Mutations in a minibinder against an HTH arsR-type domain-containing protein

A phenylalanine near the end of the target's last helix stands out in this site, with several binder side chains gathered around it. The target is an HTH arsR-type domain-containing protein, and the binder is a 77-residue minibinder that meets it through helices 1 and 2. All structures and outcomes here are computed, so each verdict reflects a prediction rather than a measured affinity.

Target sequence: MLDRAKFEDESELDEMAENAKLATDFLKALAHEARLMILCYLASGEKSVKELEDLLSLRQPTVSQQLARLRIEGFIDARRDGKMIYYSIADKRAKVMVEQIYEMFCKPNNGGC

Starting binder: SSKKEIVFDVFDILKDLGEVLLKNSKHFRKAFGGKKGDDKKAVEKFMKKALSMYADFFEKNGVSKKEFFSLYKEFKS

The predicted pose of the binder on its target:
Amino acid sequence: MLDRAKFEDESELDEMAENAKLATDFLKALAHEARLMILCYLASGEKSVKELEDLLSLRQPTVSQQLARLRIEGFIDARRDGKMIYYSIADKRAKVMVEQIYEMFCKPNNGGC
Amino acid sequence: SSKKEIVFDVFDILKDLGEVLLKNSKHFRKAFGGKKGDDKKAVEKFMKKALSMYADFFEKNGVSKKEFFSLYKEFKS
């Protein structure tokens, strides 16, 4: 039946689109100036909101807003230590890519940036 | 969406990422202690790696690497 065949073709395209969306979600996060910079700073290790604010010269509400978005999307985790919250990269694919970005701009000959 | 449209959406996102990386390259270099260099070349090297990763992904989803890079050439034209 023509309608059944059409639905099967549309289902294959819908599956590819969904898979591509899942594969690109972290790229969408990276293609935003503040979020990219946050993720790149986290490549070297976990950081607090204050550390990120100092490194980025951004107001705390702006940094916290971007951290909340990254956390909801699953790209970062939060760890509480007393009254401090520390963030780290959670997504394995994002970590690999962000580490490559970090290394592009790290000191040469620094032995492992 | 067609197969081409799906692949082109990925190329658009990658293009945006490259632009953000290049725009902020001086800041990243200062922040991470890197030396001055050809930031455009560094970003292009990273983007080539990212394209290779997506070529592998799309191959698993029914787009051959030959087709993927042919579409990329078309995207850039």

Each design is made from the reference, the best binder so far, and compared with it. The starting binder is the first reference.

Design 1. The takeaway for D16W+F32I+G34W is that predicted binding deteriorates sharply, leaving no reliable pose. In the reference, binder D16 grazes target A31, F32 sits among target C40, Y41, Y102, F105 and C106, and loop residue G34 shares a backbone hydrogen bond with target F105. Tryptophan may crowd or distort that loop, but the mutations cannot be judged separately. None is kept.

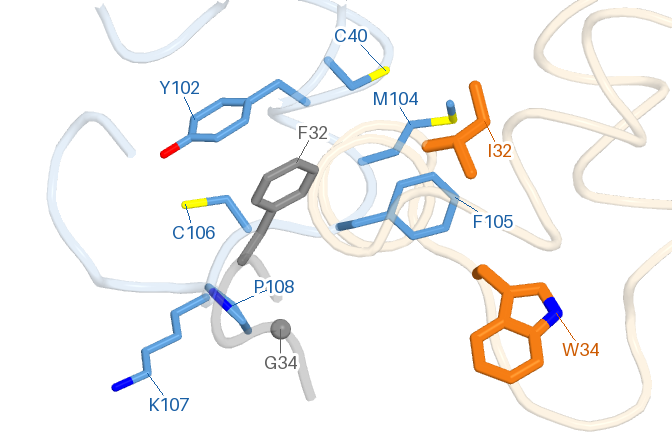
F32I and G34W, laid onto the reference pose near target C40, Y102, F105 and C106, with old side chains gray, new ones orange and target residues blue. In every panel, a dashed line is a polar contact in that particular model; the text counts only contacts that most of the models share.

Design 2. The complex with the binder bearing F57L is likely about as tight as the reference complex. On helix 2, the phenylalanine rests against target N19, A20 and A23, whereas leucine only brushes N19 and A23. The ring's extra reach seems to contribute little. F57 stays.

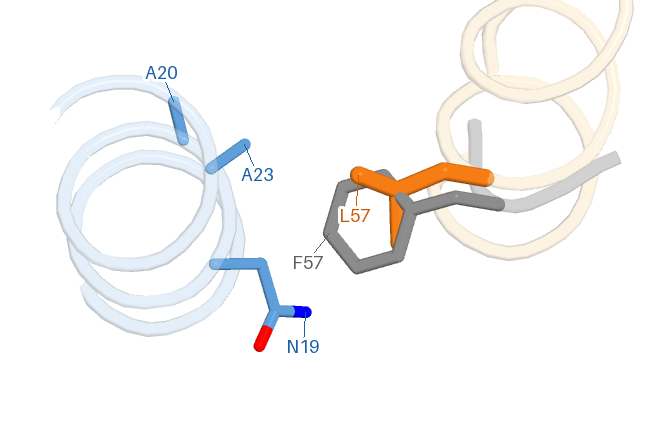
F57L beside target N19, A20 and A23.

Design 3. A50Q makes predicted binding stronger. This helix 2 alanine hardly reaches target M97, while the longer glutamine hydrogen-bonds to target Q100. Pairing the two amides plausibly outweighs the packing lost between binder F32 and target F105 and between binder M53 and target M97. This becomes the reference.

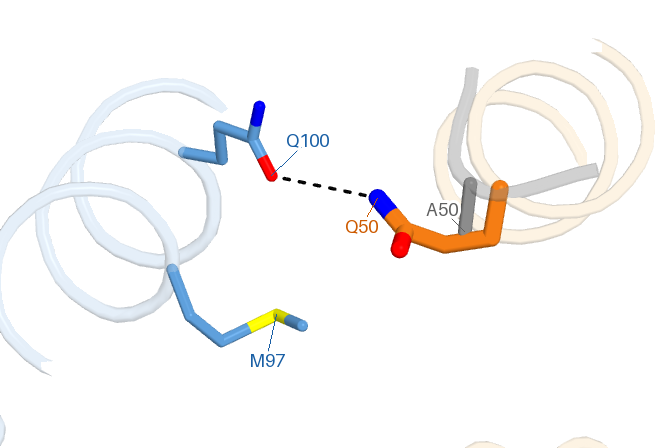
A50Q with target M97 and Q100.

Design 4. K3L: a worse binder, by prediction. At the start of helix 1, lysine lies against target M16, which leucine scarcely meets. Lysine's long, flexible hydrocarbon stem can serve as a packing surface, and the shorter, branched leucine probably cannot match its reach. K3 stays.

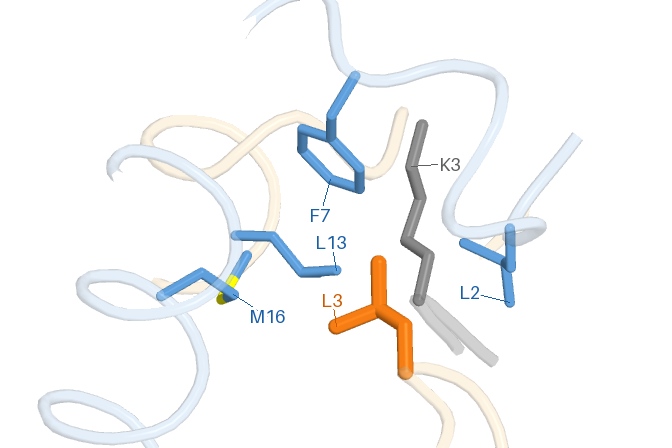
K3L near target L2, F7, L13 and M16.

Design 5. When it comes to I13A+H27S+K49D, modelled binding gets much better. On helix 1, A13 keeps isoleucine's contacts with target T24, L27 and K28. Binder H27 touches target M37 and R59 and hydrogen-bonds to Y41, whereas S27 hydrogen-bonds to target E33. On helix 2, D49 gives up lysine's marginal contact with target Q100. Binder F32 regains target F105, though some other packing is lost. Alanine's preference for helices or the new hydrogen bond could help, but neither is isolated here. All three mutations enter the reference.

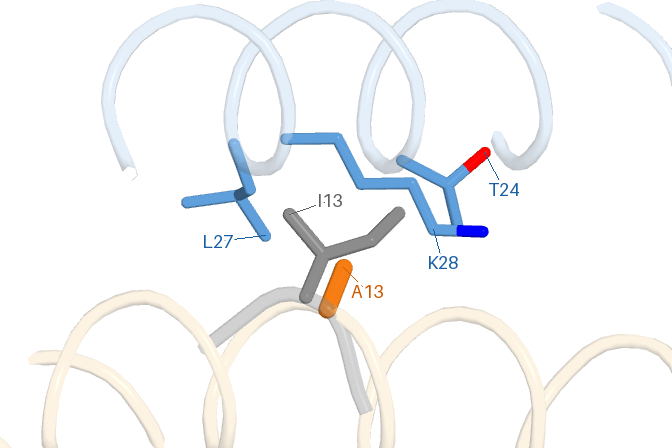
I13A facing target T24, L27 and K28.

Design 6. Within the binder, the A13T change decreases predicted affinity for the target. Both residues meet target T24, L27 and K28, but one turn along the helix, binder L17 loses target M97. Threonine branches at its beta carbon, as isoleucine does, and branching so near the backbone may suit this helical position poorly. A13 stays.

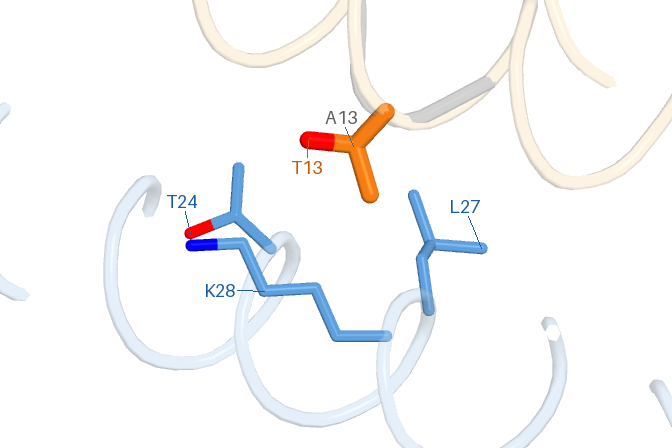
A13T against target T24, L27 and K28.

Design 7. The takeaway for A31K is that computed binding holds roughly steady. Near the end of helix 1, lysine keeps alanine's contact with target M37, reaches L56, and adds hydrogen bonds involving target Y41, S57 and the L56 backbone. Binder A13 loses target K28. The new bonds may only repay the cost of ordering a flexible side chain and displacing water. The reference is unchanged.

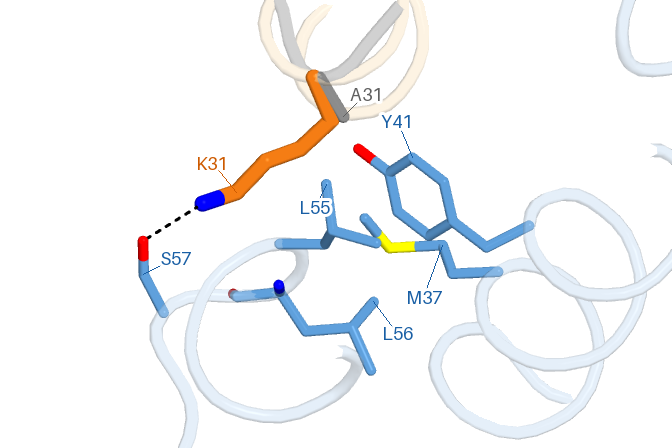
A31K with target M37, Y41, L56 and S57.

Design 8. With A13Y+L17W+Q50F, the predicted complex is far looser than the reference complex, and no dependable pose emerges. In the reference, binder A13 faces target T24, L27 and K28, L17 meets target A31 and M97, and Q50 bonds to target Q100. Three aromatic rings may overfill this face, and phenylalanine cannot supply glutamine's hydrogen bond. The set is dropped, with no single cause established.

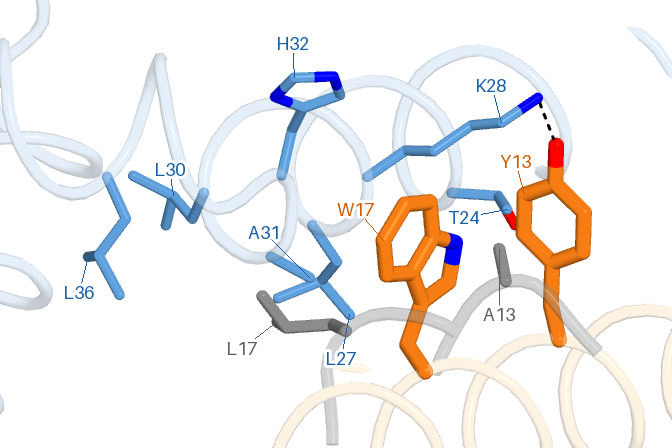
L17W and A13Y near target T24, L27, K28, L30 and A31.

Design 9. A13H makes no appreciable difference to predicted binding. Histidine meets target T24, L27 and K28, just as alanine does. Since this larger residue is tolerated, threonine's setback looks more like a matter of shape than of size. The reference keeps A13.

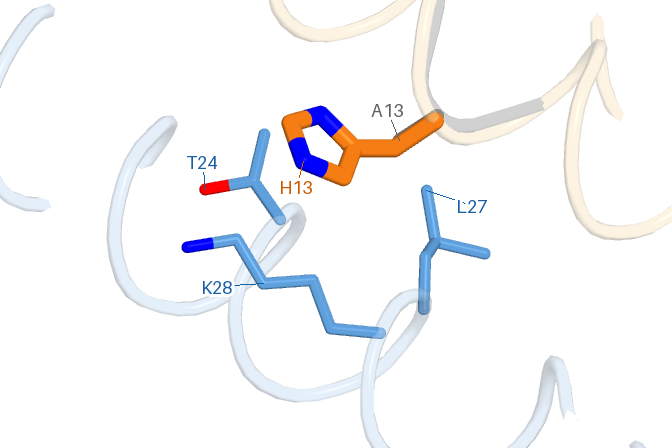
A13H beside target T24, L27 and K28.

Design 10. V20E+F32Y+Y54F: a far worse binder in the prediction, with no trustworthy pose. In the reference, binder V20 touches target A31 and H32, F32 nestles among target C40, Y41, Y102 and F105, and Y54 lies on target A23 and L27. Burying a new charge or hydroxyl could be costly, as could removing the Y54 hydroxyl, but these possibilities remain unresolved. None is carried forward.

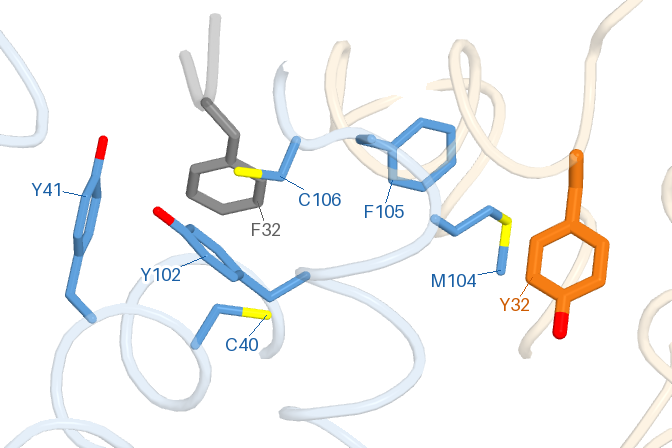
F32Y laid onto the reference pose, among target C40, Y41, Y102 and F105.

Design 11. When it comes to L22Y, predicted binding gets much worse. Neither residue at this helix 1 position has a lasting contact with the target, yet the pose shifts. Binder L21 trades target I101 for F105, V10 loses target T24, and L17 loses target M97, while S25 and S27 gain hydrogen bonds to the target backbone. The effect is presumably indirect, perhaps through the binder's own packing. L22 stays.

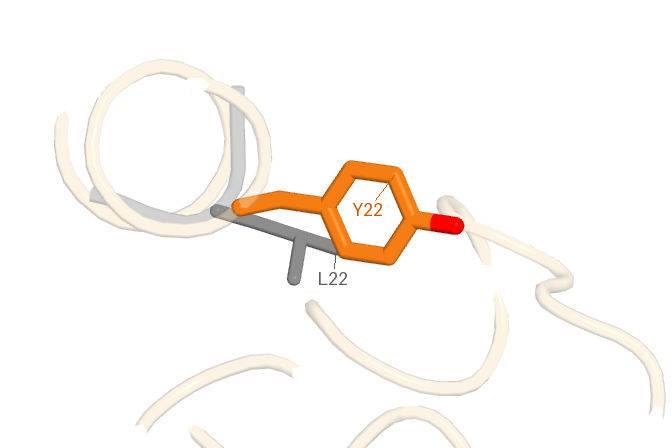
L22Y, with no target residue close enough to be drawn.

Design 12. Within the binder, the A31I change increases expected affinity. Alanine touches only target M37, while isoleucine spans M37, C40 and Y41. Binder N24 and S27 also settle against target M37, and F28 regains target C40. In exchange, binder F32 leaves target Y41 and F105, and G34 loses its backbone hydrogen bond. Given lysine's neutral result, this patch seems to reward nonpolar coverage more than added polar bonds. This becomes the reference.

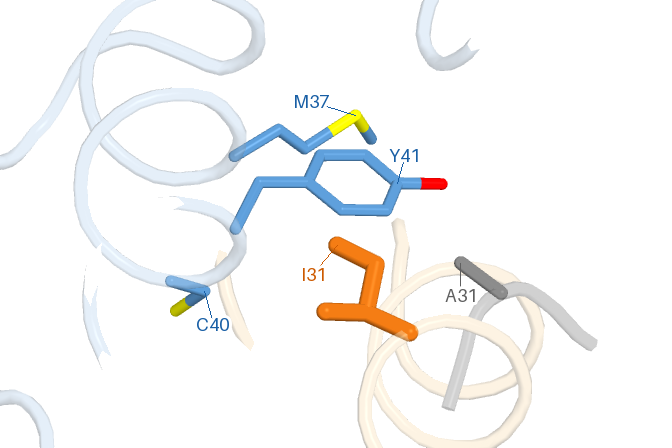
A31I against target M37, C40 and Y41.

Design 13. For N24K+R29Y+F58Y, the takeaway is that modelled binding stays about level. Binder K24 keeps target E33 but loses M37, and Y29 lies on target F105 as arginine does. On helix 2, Y58 retains target M16 and A20 and adds a hydrogen bond to the A20 backbone. The mutations may each be neutral or may offset one another. The reference stands.

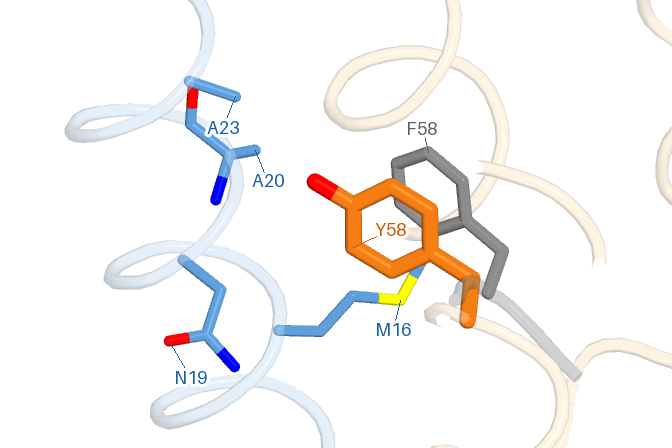
F58Y near target M16, N19, A20 and A23.

Design 14. The complex with the binder bearing S25F+F32M+F46V is predicted to be looser than the reference complex. Binder F25 adds target M104 to its F105 contact, and M32 adds target F105, but V46 on helix 2 loses target M97. Binder D49 also comes close to target E103, a like charge. Thinner packing at position 46 and this repulsion are both plausible causes. The set is dropped.

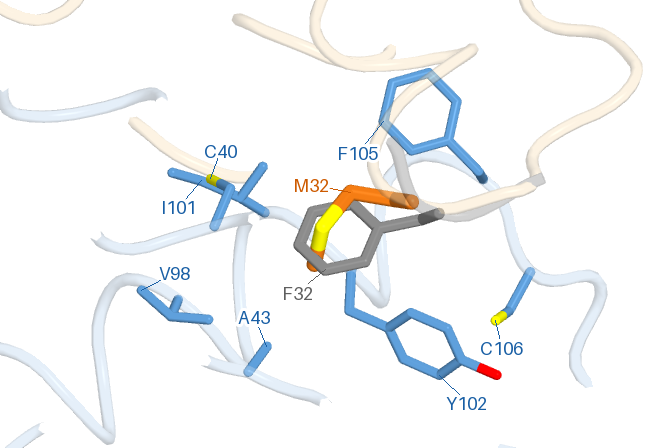
F32M among target C40, I101, Y102 and F105.

Design 15. F32L leaves computed binding about the same. Leucine keeps the ring's contacts with target C40, I101 and Y102, suggesting that an aliphatic side chain suffices in this pocket. Elsewhere, binder K35 picks up target G112 and C113, while S27 loses target M37. F32 stays.

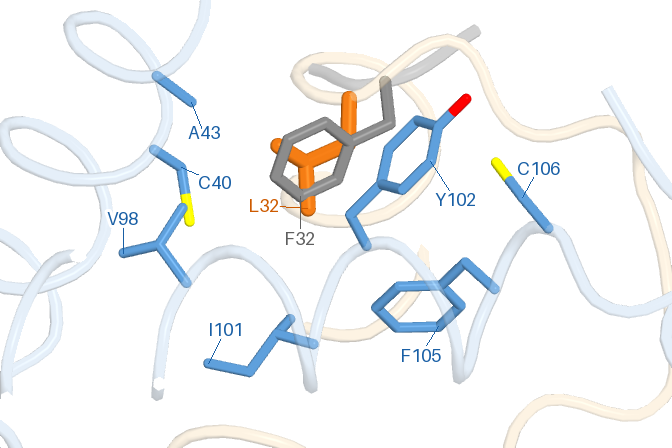
F32L among target C40, I101, Y102 and F105.

Design 16. F28D: a much worse binder, by prediction. This helix 1 phenylalanine sits among target L36, M37, C40 and F105, whereas aspartate holds no stable contact. Binder L17 and N24 also lose packing, and new contacts with target I101 and F105 do not compensate. A short, charged side chain is probably a poor match for so nonpolar a pocket. F28 stays.

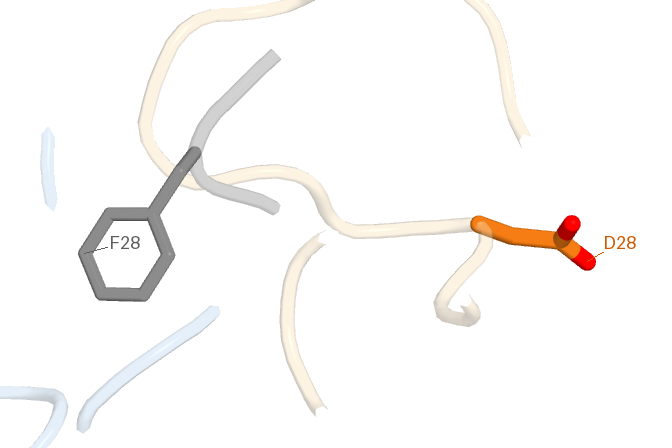
F28D, with the reference binder laid onto the new pose and no target residue near enough to be drawn.

Design 17. When it comes to V10L, predicted binding stays about where it was. On helix 1, valine rests on target T24, while leucine only skims A23, T24 and L27, and binder I6 loses target M16. This stretch appears to tolerate some loosening. V10 stays.

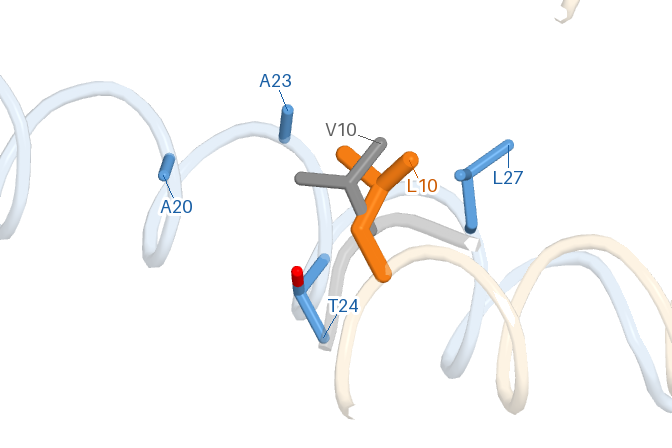
V10L beside target A20, A23, T24 and L27.

The best binder overall is design 12, which carries I13A+H27S+A31I+K49D+A50Q and is predicted to bind far better than the start.

Final binder: SSKKEIVFDVFDALKDLGEVLLKNSKSFRKIFGGKKGDDKKAVEKFMKDQLSMYADFFEKNGVSKKEFFSLYKEFKS

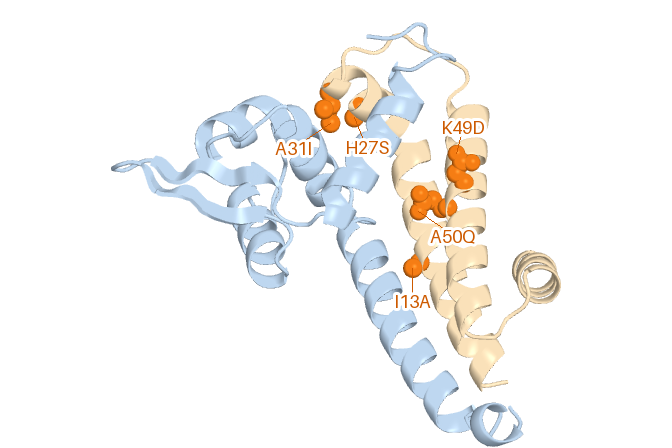
The whole final complex, with the target pale blue, the binder pale orange and side chains that differ from the start as orange spheres.

The predictions favor a largely nonpolar helix 1 face against target L36, M37, C40, Y41, I101 and F105. On the binder, that means a large hydrophobic residue such as phenylalanine at 28, isoleucine at 31, and phenylalanine or leucine at 32. Binder L17, L21 and F46 extend this surface, though none is tested alone. Around it, the predictions favor glutamine at 50 to pair with target Q100, lysine at 3 to reach target M16, and alanine or histidine over threonine at 13. Binder S27 and D49 are supported only as a set with A13, while positions 10 and 57 accept leucine.

The predictions argue against aspartate at binder position 28, several new aromatic rings at once across 13, 17 and 50, and tyrosine at 22, a position that matters even without a steady contact with the target.